Side-chain substitutions in a minibinder against a DinB family protein

The target is a DinB family protein with the sequence: MDTTDFDAVYSDLLRVAESIRDTANYPVPARDDVDWTLSHIALSDSLLAEAARDIHHGRDAVVNNRGAMNETAITELIASTTHQQRVAMVSDHARELRDALDAIPDRAAERPVLLRLFDRAGDALPEQHTAWQDLITLRITTHIPGHTARIRTYAATDDTRRDA

The starting binder has the sequence: QIKKAARKIKRDLKYLYKKVKKHPDEFDFEKKFKLDALERLMKKLKKLIDIVDDDDDDDDDIDDIEYKLRKLKLSLIQLFLDDEFFYDKKKR

The predicted pose of the binder on its target:
């Protein structure tokens, strides 16, 4: 399937996240946003890797984002890890997803997937169906770059005495 | 079918509009920004529906309309995936 720019997009994310040595000194809103974002990406990449294996094996795939949006699960993940461990988790889960995507031929990537979507409050949103390729392309072109831009803004705001 | 896909997108945009409009406002500016973004997507959808309803059976236009509906659906999906679009910052 098409994974154009996947490696470049995740390398940029990881570079920005690695430029943050420790979030403990951030103002609480910025620290919470950085820690939540990395945890969310790591959990959602793991969910997508599971769905990619289902697509590869010709099974019906369902992407349910509840586990990657659940505040209790993310809060507990943050409490049990360091910033550096969360960055490593993002890297490891991105590699897992990339390997799973590389196994999917172009024909299989056009299969529709069911999206069961939830907001951060746990409320269900209307179900969506989209081609697997379109969901992954959206992640590469828009979703991950958006998270990177948010993290970069917080890194720059907290580190106003450096041009990073 | 194009019309069925368009009706689903319309219902989901309306759902999202109502959800944002009913959200307890932290800041009127942010709410207005979100509602304006949704209104732009609704306007794009209306234009596509109007093209289909013009009884234009030109097969060349059908592929273009399907492509534009696919893009609009992906824009909607991105809004549903956007954690900040629905996030209540008071709960932080």

All structures and effects on binding described here are computational predictions, not measurements.

1. The first variant, R70K/R92H, replaces two binder arginines: R70 in helix 3, which forms a salt bridge with target D134, and R92 in the terminal loop, which pairs with target D33 but lies near the like-charged R120. Affinity is expected to stay about the same, so the starting design remains the current lead. K70 keeps the bridge to D134, while H92 makes no lasting contact. Losing an attraction and a repulsion together may leave little net effect.

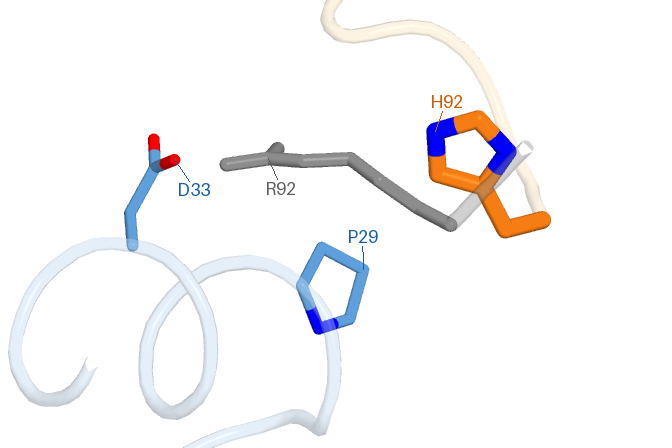
R92H beside target P29 and D33, with the old side chain in gray, the new one in orange and target residues in blue. These views use one predicted model apiece and draw its polar contacts as dashes; a bond that most other predictions lack is treated as absent in the text.

2. Y15->W enlarges a helix 1 residue that hydrogen bonds to the backbone of target A124 and rests against L125 and P126. No appreciable change in affinity is predicted, and the substitution is not kept. Tryptophan retains both packing partners but gives up the hydrogen bond, which suggests that this bond contributes little.

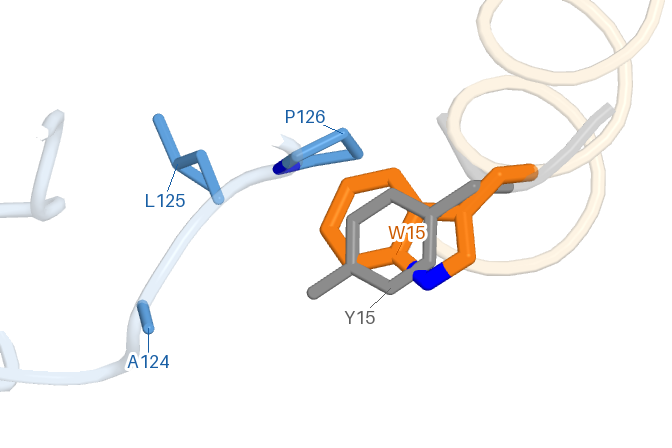
Y15->W with target A124, L125 and P126.

3. D83->Y replaces a binder loop aspartate that lies against target W36 and R120 and forms salt bridges with R120 and R150. The variant is expected to bind about as well as the current lead, which stays in place. The binder shifts, bringing Y83 against target D119, while binder E84 trades target R150 for H40 and M69. These new contacts may offset the lost bridges.

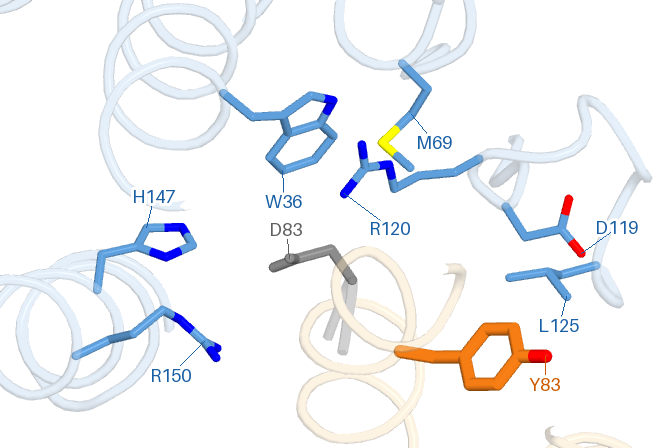
D83->Y among target W36, M69, D119, R120 and R150.

4. R70->Y puts an aromatic ring in place of the binder arginine paired with target D134. Predicted affinity is essentially unchanged, and arginine is retained. Y70 lies against D134 and hydrogen bonds to both it and target T130, so a neutral polar group can apparently stand in for the charge.

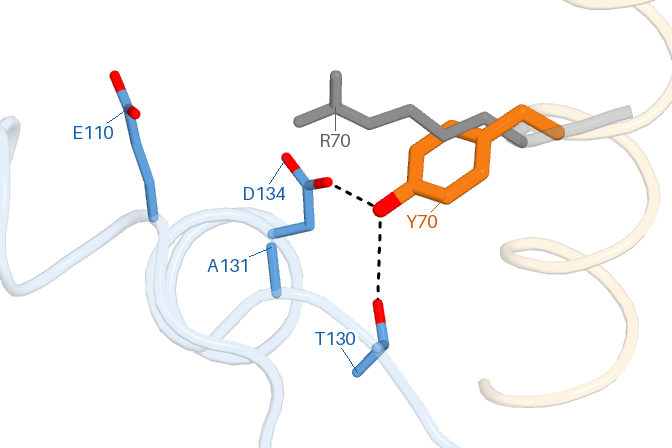
R70->Y with target T130, A131 and D134.

5. I77->S alters a helix 3 residue nestled among target L115, Q128, T130 and L138. This substitution is expected to reduce affinity sharply and is discarded. No reliable bound arrangement emerges, so the contacts of serine cannot be described. A small hydroxyl side chain probably cannot cover the largely nonpolar surface that isoleucine buries.

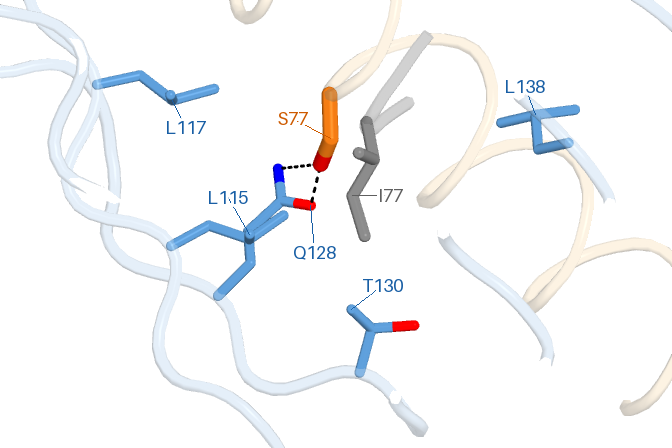
I77->S with target L115, L117, Q128, T130 and L138.

6. D83->N removes the charge that pairs with target R120 and R150 while preserving the side chain's size. Expected affinity holds level, and the current lead is unchanged. N83 only grazes target M69 and R120, and binder Q78 gains a hydrogen bond to target H143. Together with variant 3, this suggests that the salt bridges of D83 are dispensable, perhaps because water competes well for these charges.

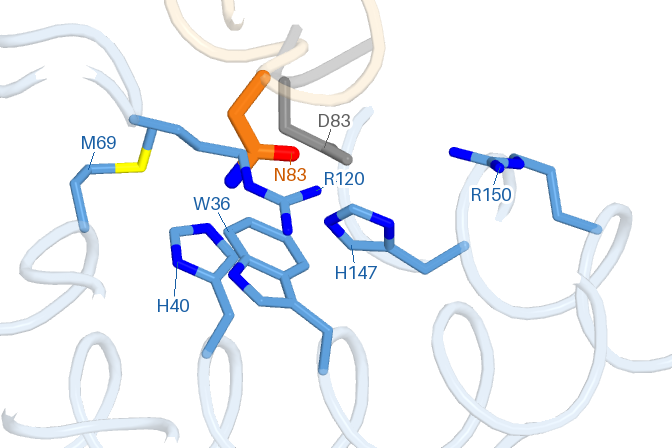
D83->N with target W36, M69, R120 and R150.

7. L74->E introduces an acid where a helix 3 leucine leans on target D134. The change is expected to reduce affinity, so leucine stays. E74 places its carboxylate near that of D134, and the likely cost is repulsion where there had been a packing contact.

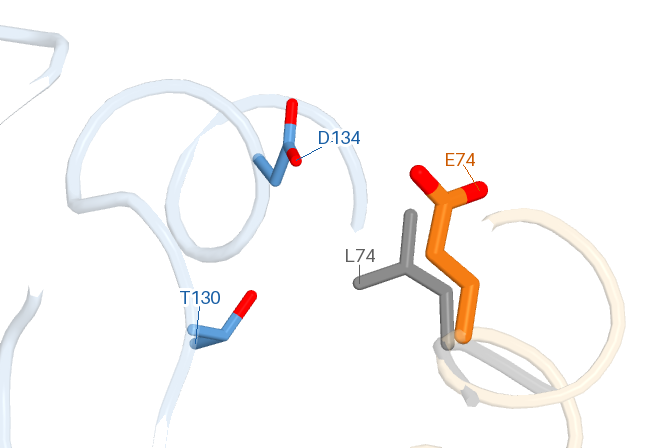
L74->E beside target T130 and D134.

8. L81->K changes a helix 3 leucine that makes only glancing contact with target N65, L117, L135, L138 and H143. A large drop in affinity is predicted, and the variant is set aside. The binder can no longer be placed on the target with confidence. With three target leucines around this position, lysine would probably have to shed water without finding a compensating partner.

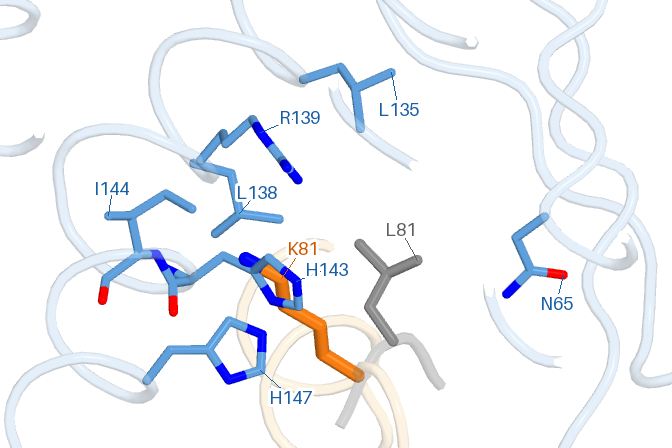
L81->K, with the variant laid onto the earlier design's pose, near target N65, L135, L138 and H143.

9. F80->L trims a helix 3 side chain that contacts target L117, L125, P126 and Q128. It is expected to enhance affinity, and this variant becomes the current lead. L80 keeps all of those partners except P126, and binder Y15 loses its contact with target L125. The contacts alone do not explain the gain, although leucine may fit this surface more comfortably than a rigid ring.

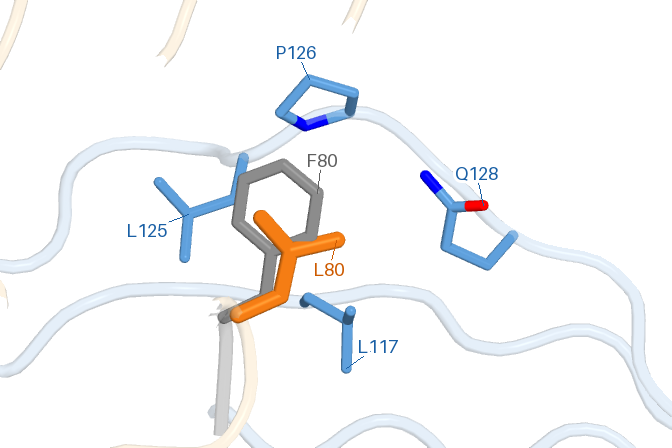
F80->L with target L117, L125, P126 and Q128.

10. Y15->E/L81->Y alters the binder tyrosine that touches target P126 and the A124 backbone, along with the leucine lying loosely beside target L117, L135 and H143. The pair is expected to reduce affinity relative to the current lead and is not adopted. E15 still meets P126 but lacks the hydrogen bond, while Y81 presses against L117 and H143. Either the loss of a ring at position 15 or the added bulk and polarity at 81 could be responsible.

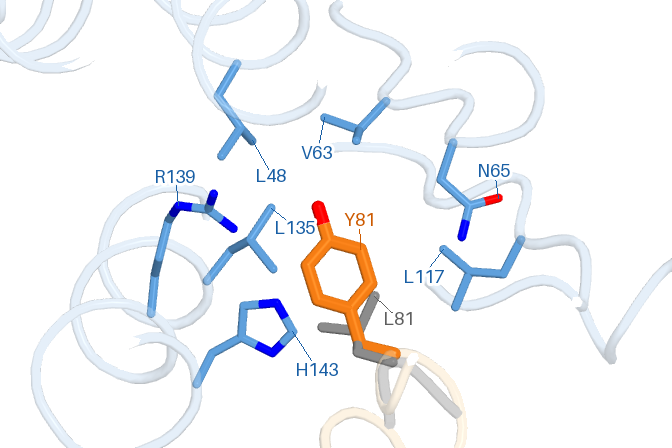
L81->Y among target N65, L117, L135 and H143.

11. E84->D shortens a binder loop acid that lies against target R150, forms a salt bridge with it, and sits near the like-charged D33. Little effect on affinity is expected, and glutamate is kept. D84 bridges to both target R120 and R150, so either acid seems able to find a partner here.

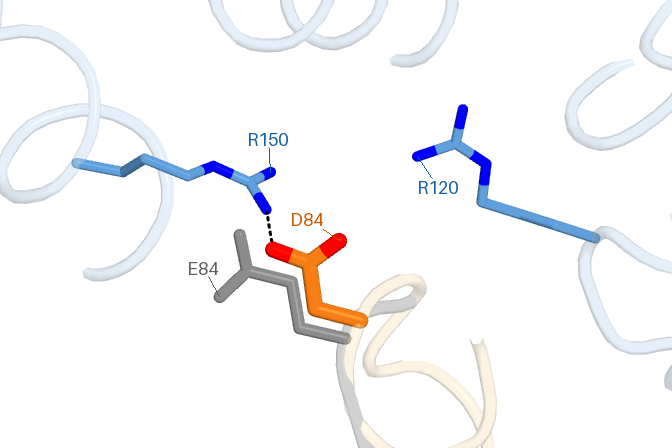
E84->D with target R120 and R150.

12. D83->W/Y87->D changes two binder loop residues. In the current lead, D83 touches target W36 and M69 and pairs with R120 and R150, while Y87 rests on R120. Predicted affinity falls, and neither substitution is carried forward. W83 lies against target D119 and L125, and D87 still touches R120 but comes near the negative charge of D119. Because position 83 tolerates tyrosine and asparagine, that repulsion is a plausible cause, though a cost from tryptophan cannot be excluded.

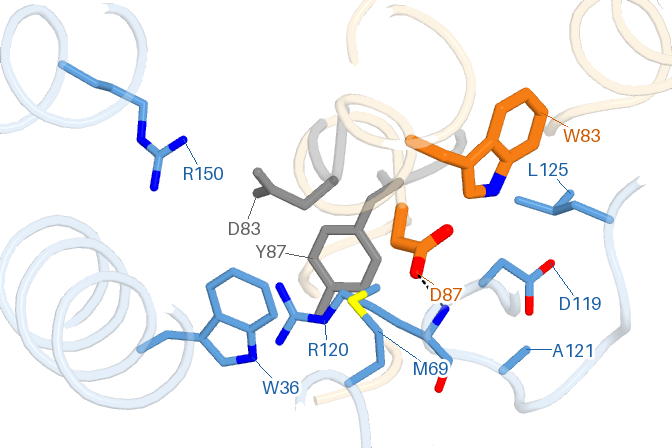
D83->W/Y87->D with target W36, D119, R120, L125 and R150.

13. F29->K/Q78->K places lysines at a binder loop position with no persistent target contact and at a helix 3 position that lies against target L138 and T142. Together they are expected to enhance affinity, and both join L80 in the current lead. K29 makes no lasting contact, and K78 keeps the partners of glutamine. Elsewhere, binder Y87 gains target A121, while binder Y15 loses its hydrogen bond and binder E84 leaves target R150. The methylene chain of K78 may suit L138, but the contacts offer no clear explanation, and neither substitution can be credited alone.

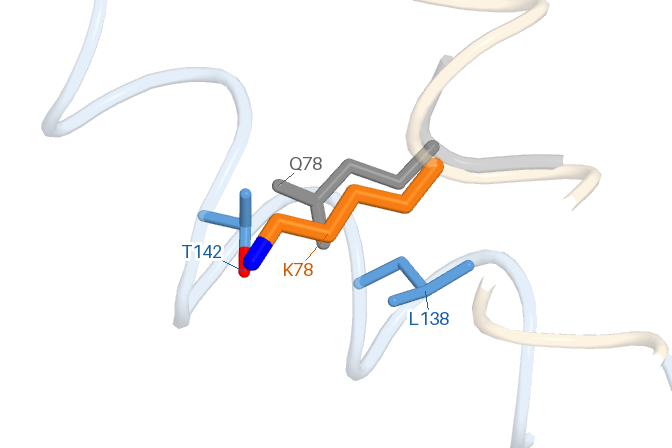
Q78->K with target L138 and T142.

14. E84->D/F85->Y shortens the binder acid, now paired with target R120 and near D33, and adds a hydroxyl to a neighboring ring that has no stable target contact. This combination is expected to reduce affinity, leaving the current lead in place. D84 bridges to R120 and R150, and Y85 remains unengaged. Binder L16 loses its contact with target P126, as does binder Y87 with target A121. Since E84->D is neutral in variant 11, albeit on an earlier lead, the tyrosine is the likelier cause.

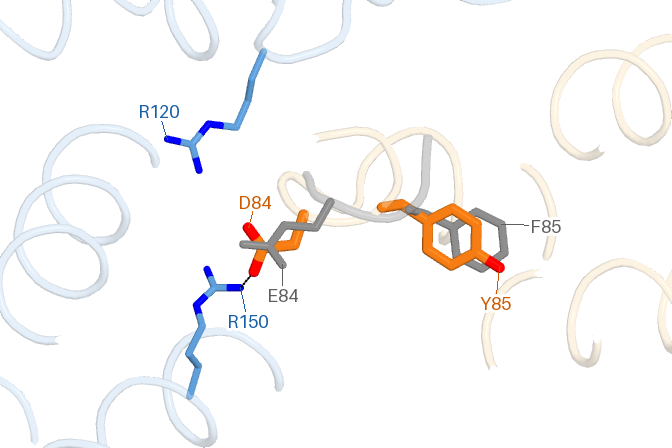
E84->D/F85->Y with target R120 and R150.

15. F85->Y now appears alone, at the same binder loop position with no regular partner on the target. Affinity is predicted to decline, and phenylalanine stays. Y85 finds no partner either, but binder D83 loses both salt bridges and binder L16 leaves target P126. No direct contact accounts for the result. The hydroxyl may change the conformation of the loop, which could also explain variant 14.

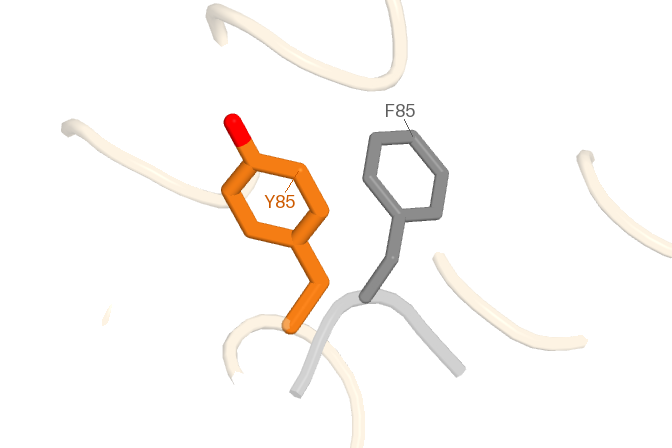
F85->Y, with no target residue close enough to be drawn.

16. F85->Y/Y87->K combines that hydroxyl with replacement of the binder tyrosine that lies on target R120 and A121. Weaker binding is expected, and the pair is dropped. Y85 merely brushes target L125, K87 holds no consistent contact, and binder L16 again loses target P126. Removing the ring at position 87 may contribute, but F85->Y is already unfavorable by itself.

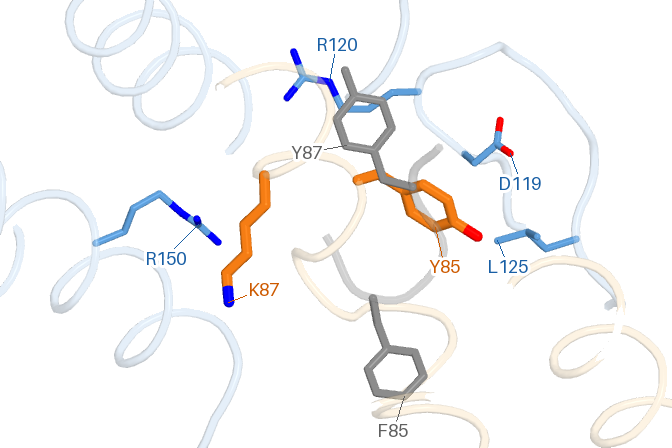
F85->Y/Y87->K, with the old binder laid onto the new pose, near target D119, R120, L125 and R150.

17. Y87->K alone takes the binder's ring away from target R120 and A121. It is expected to reduce affinity, so the current lead stands. K87 forms a salt bridge with target D33, while binder L16 and D83 lose their contacts with target P126 and M69, respectively. The new ion pair apparently cannot replace an aromatic face against arginine, an interpretation that also fits variants 12 and 16.

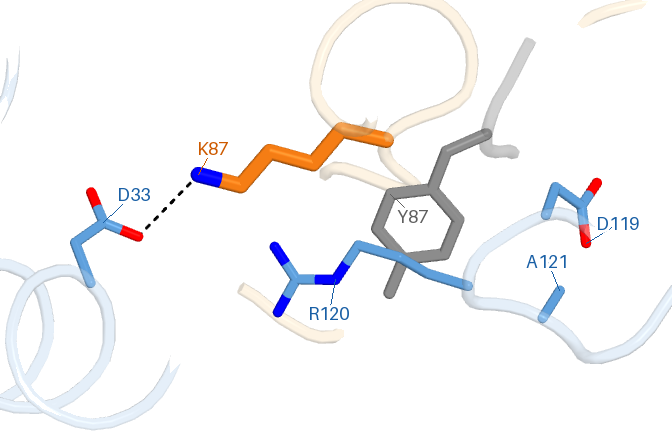
Y87->K with target D33, D119, R120 and A121.

The best design overall is variant 13, which carries F29->K/Q78->K/F80->L. Its interface is modelled with confidence, and it is expected to bind more tightly than the starting design.

Its sequence is: QIKKAARKIKRDLKYLYKKVKKHPDEFDKEKKFKLDALERLMKKLKKLIDIVDDDDDDDDDIDDIEYKLRKLKLSLIKLLLDDEFFYDKKKR

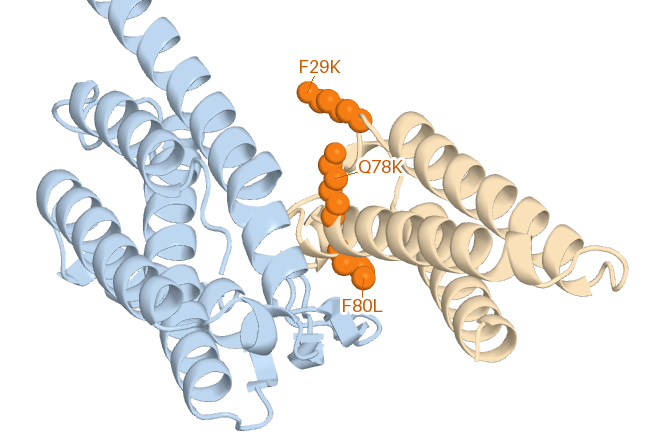
The whole final complex, with the target in pale blue, the binder in pale orange and the side chains that differ from the start as orange spheres.

The predictions favor a binder whose helix 3 presents aliphatic side chains to the target's leucine-rich surface. Binder I77 covers target L115 and L138, and binder L81 lies near target L117, L135 and L138. Serine at 77 and lysine at 81 bring the largest predicted losses, so even a lightly touching residue can have strict requirements. At binder position 80, leucine is preferred to phenylalanine. Lysine at 78, against target L138 and T142, is favored in combination with lysine at 29. Near target D134, binder position 70 accepts arginine, lysine or tyrosine, whereas position 74 is better left as leucine than made acidic.

Around this core, helix 1 follows the target loop containing P126, with tyrosine or tryptophan serving about equally at binder position 15. In the binder's terminal loop, the predictions favor tyrosine over a charged residue at 87, against target R120, and phenylalanine over tyrosine at 85 despite the lack of direct contact. The salt bridges of binder D83 and R92 can be given up with little predicted cost, and position 84 accepts either acid. On the whole, the predictions favor preserving well-fitted nonpolar and aromatic packing and avoiding its exchange for an extra ion pair.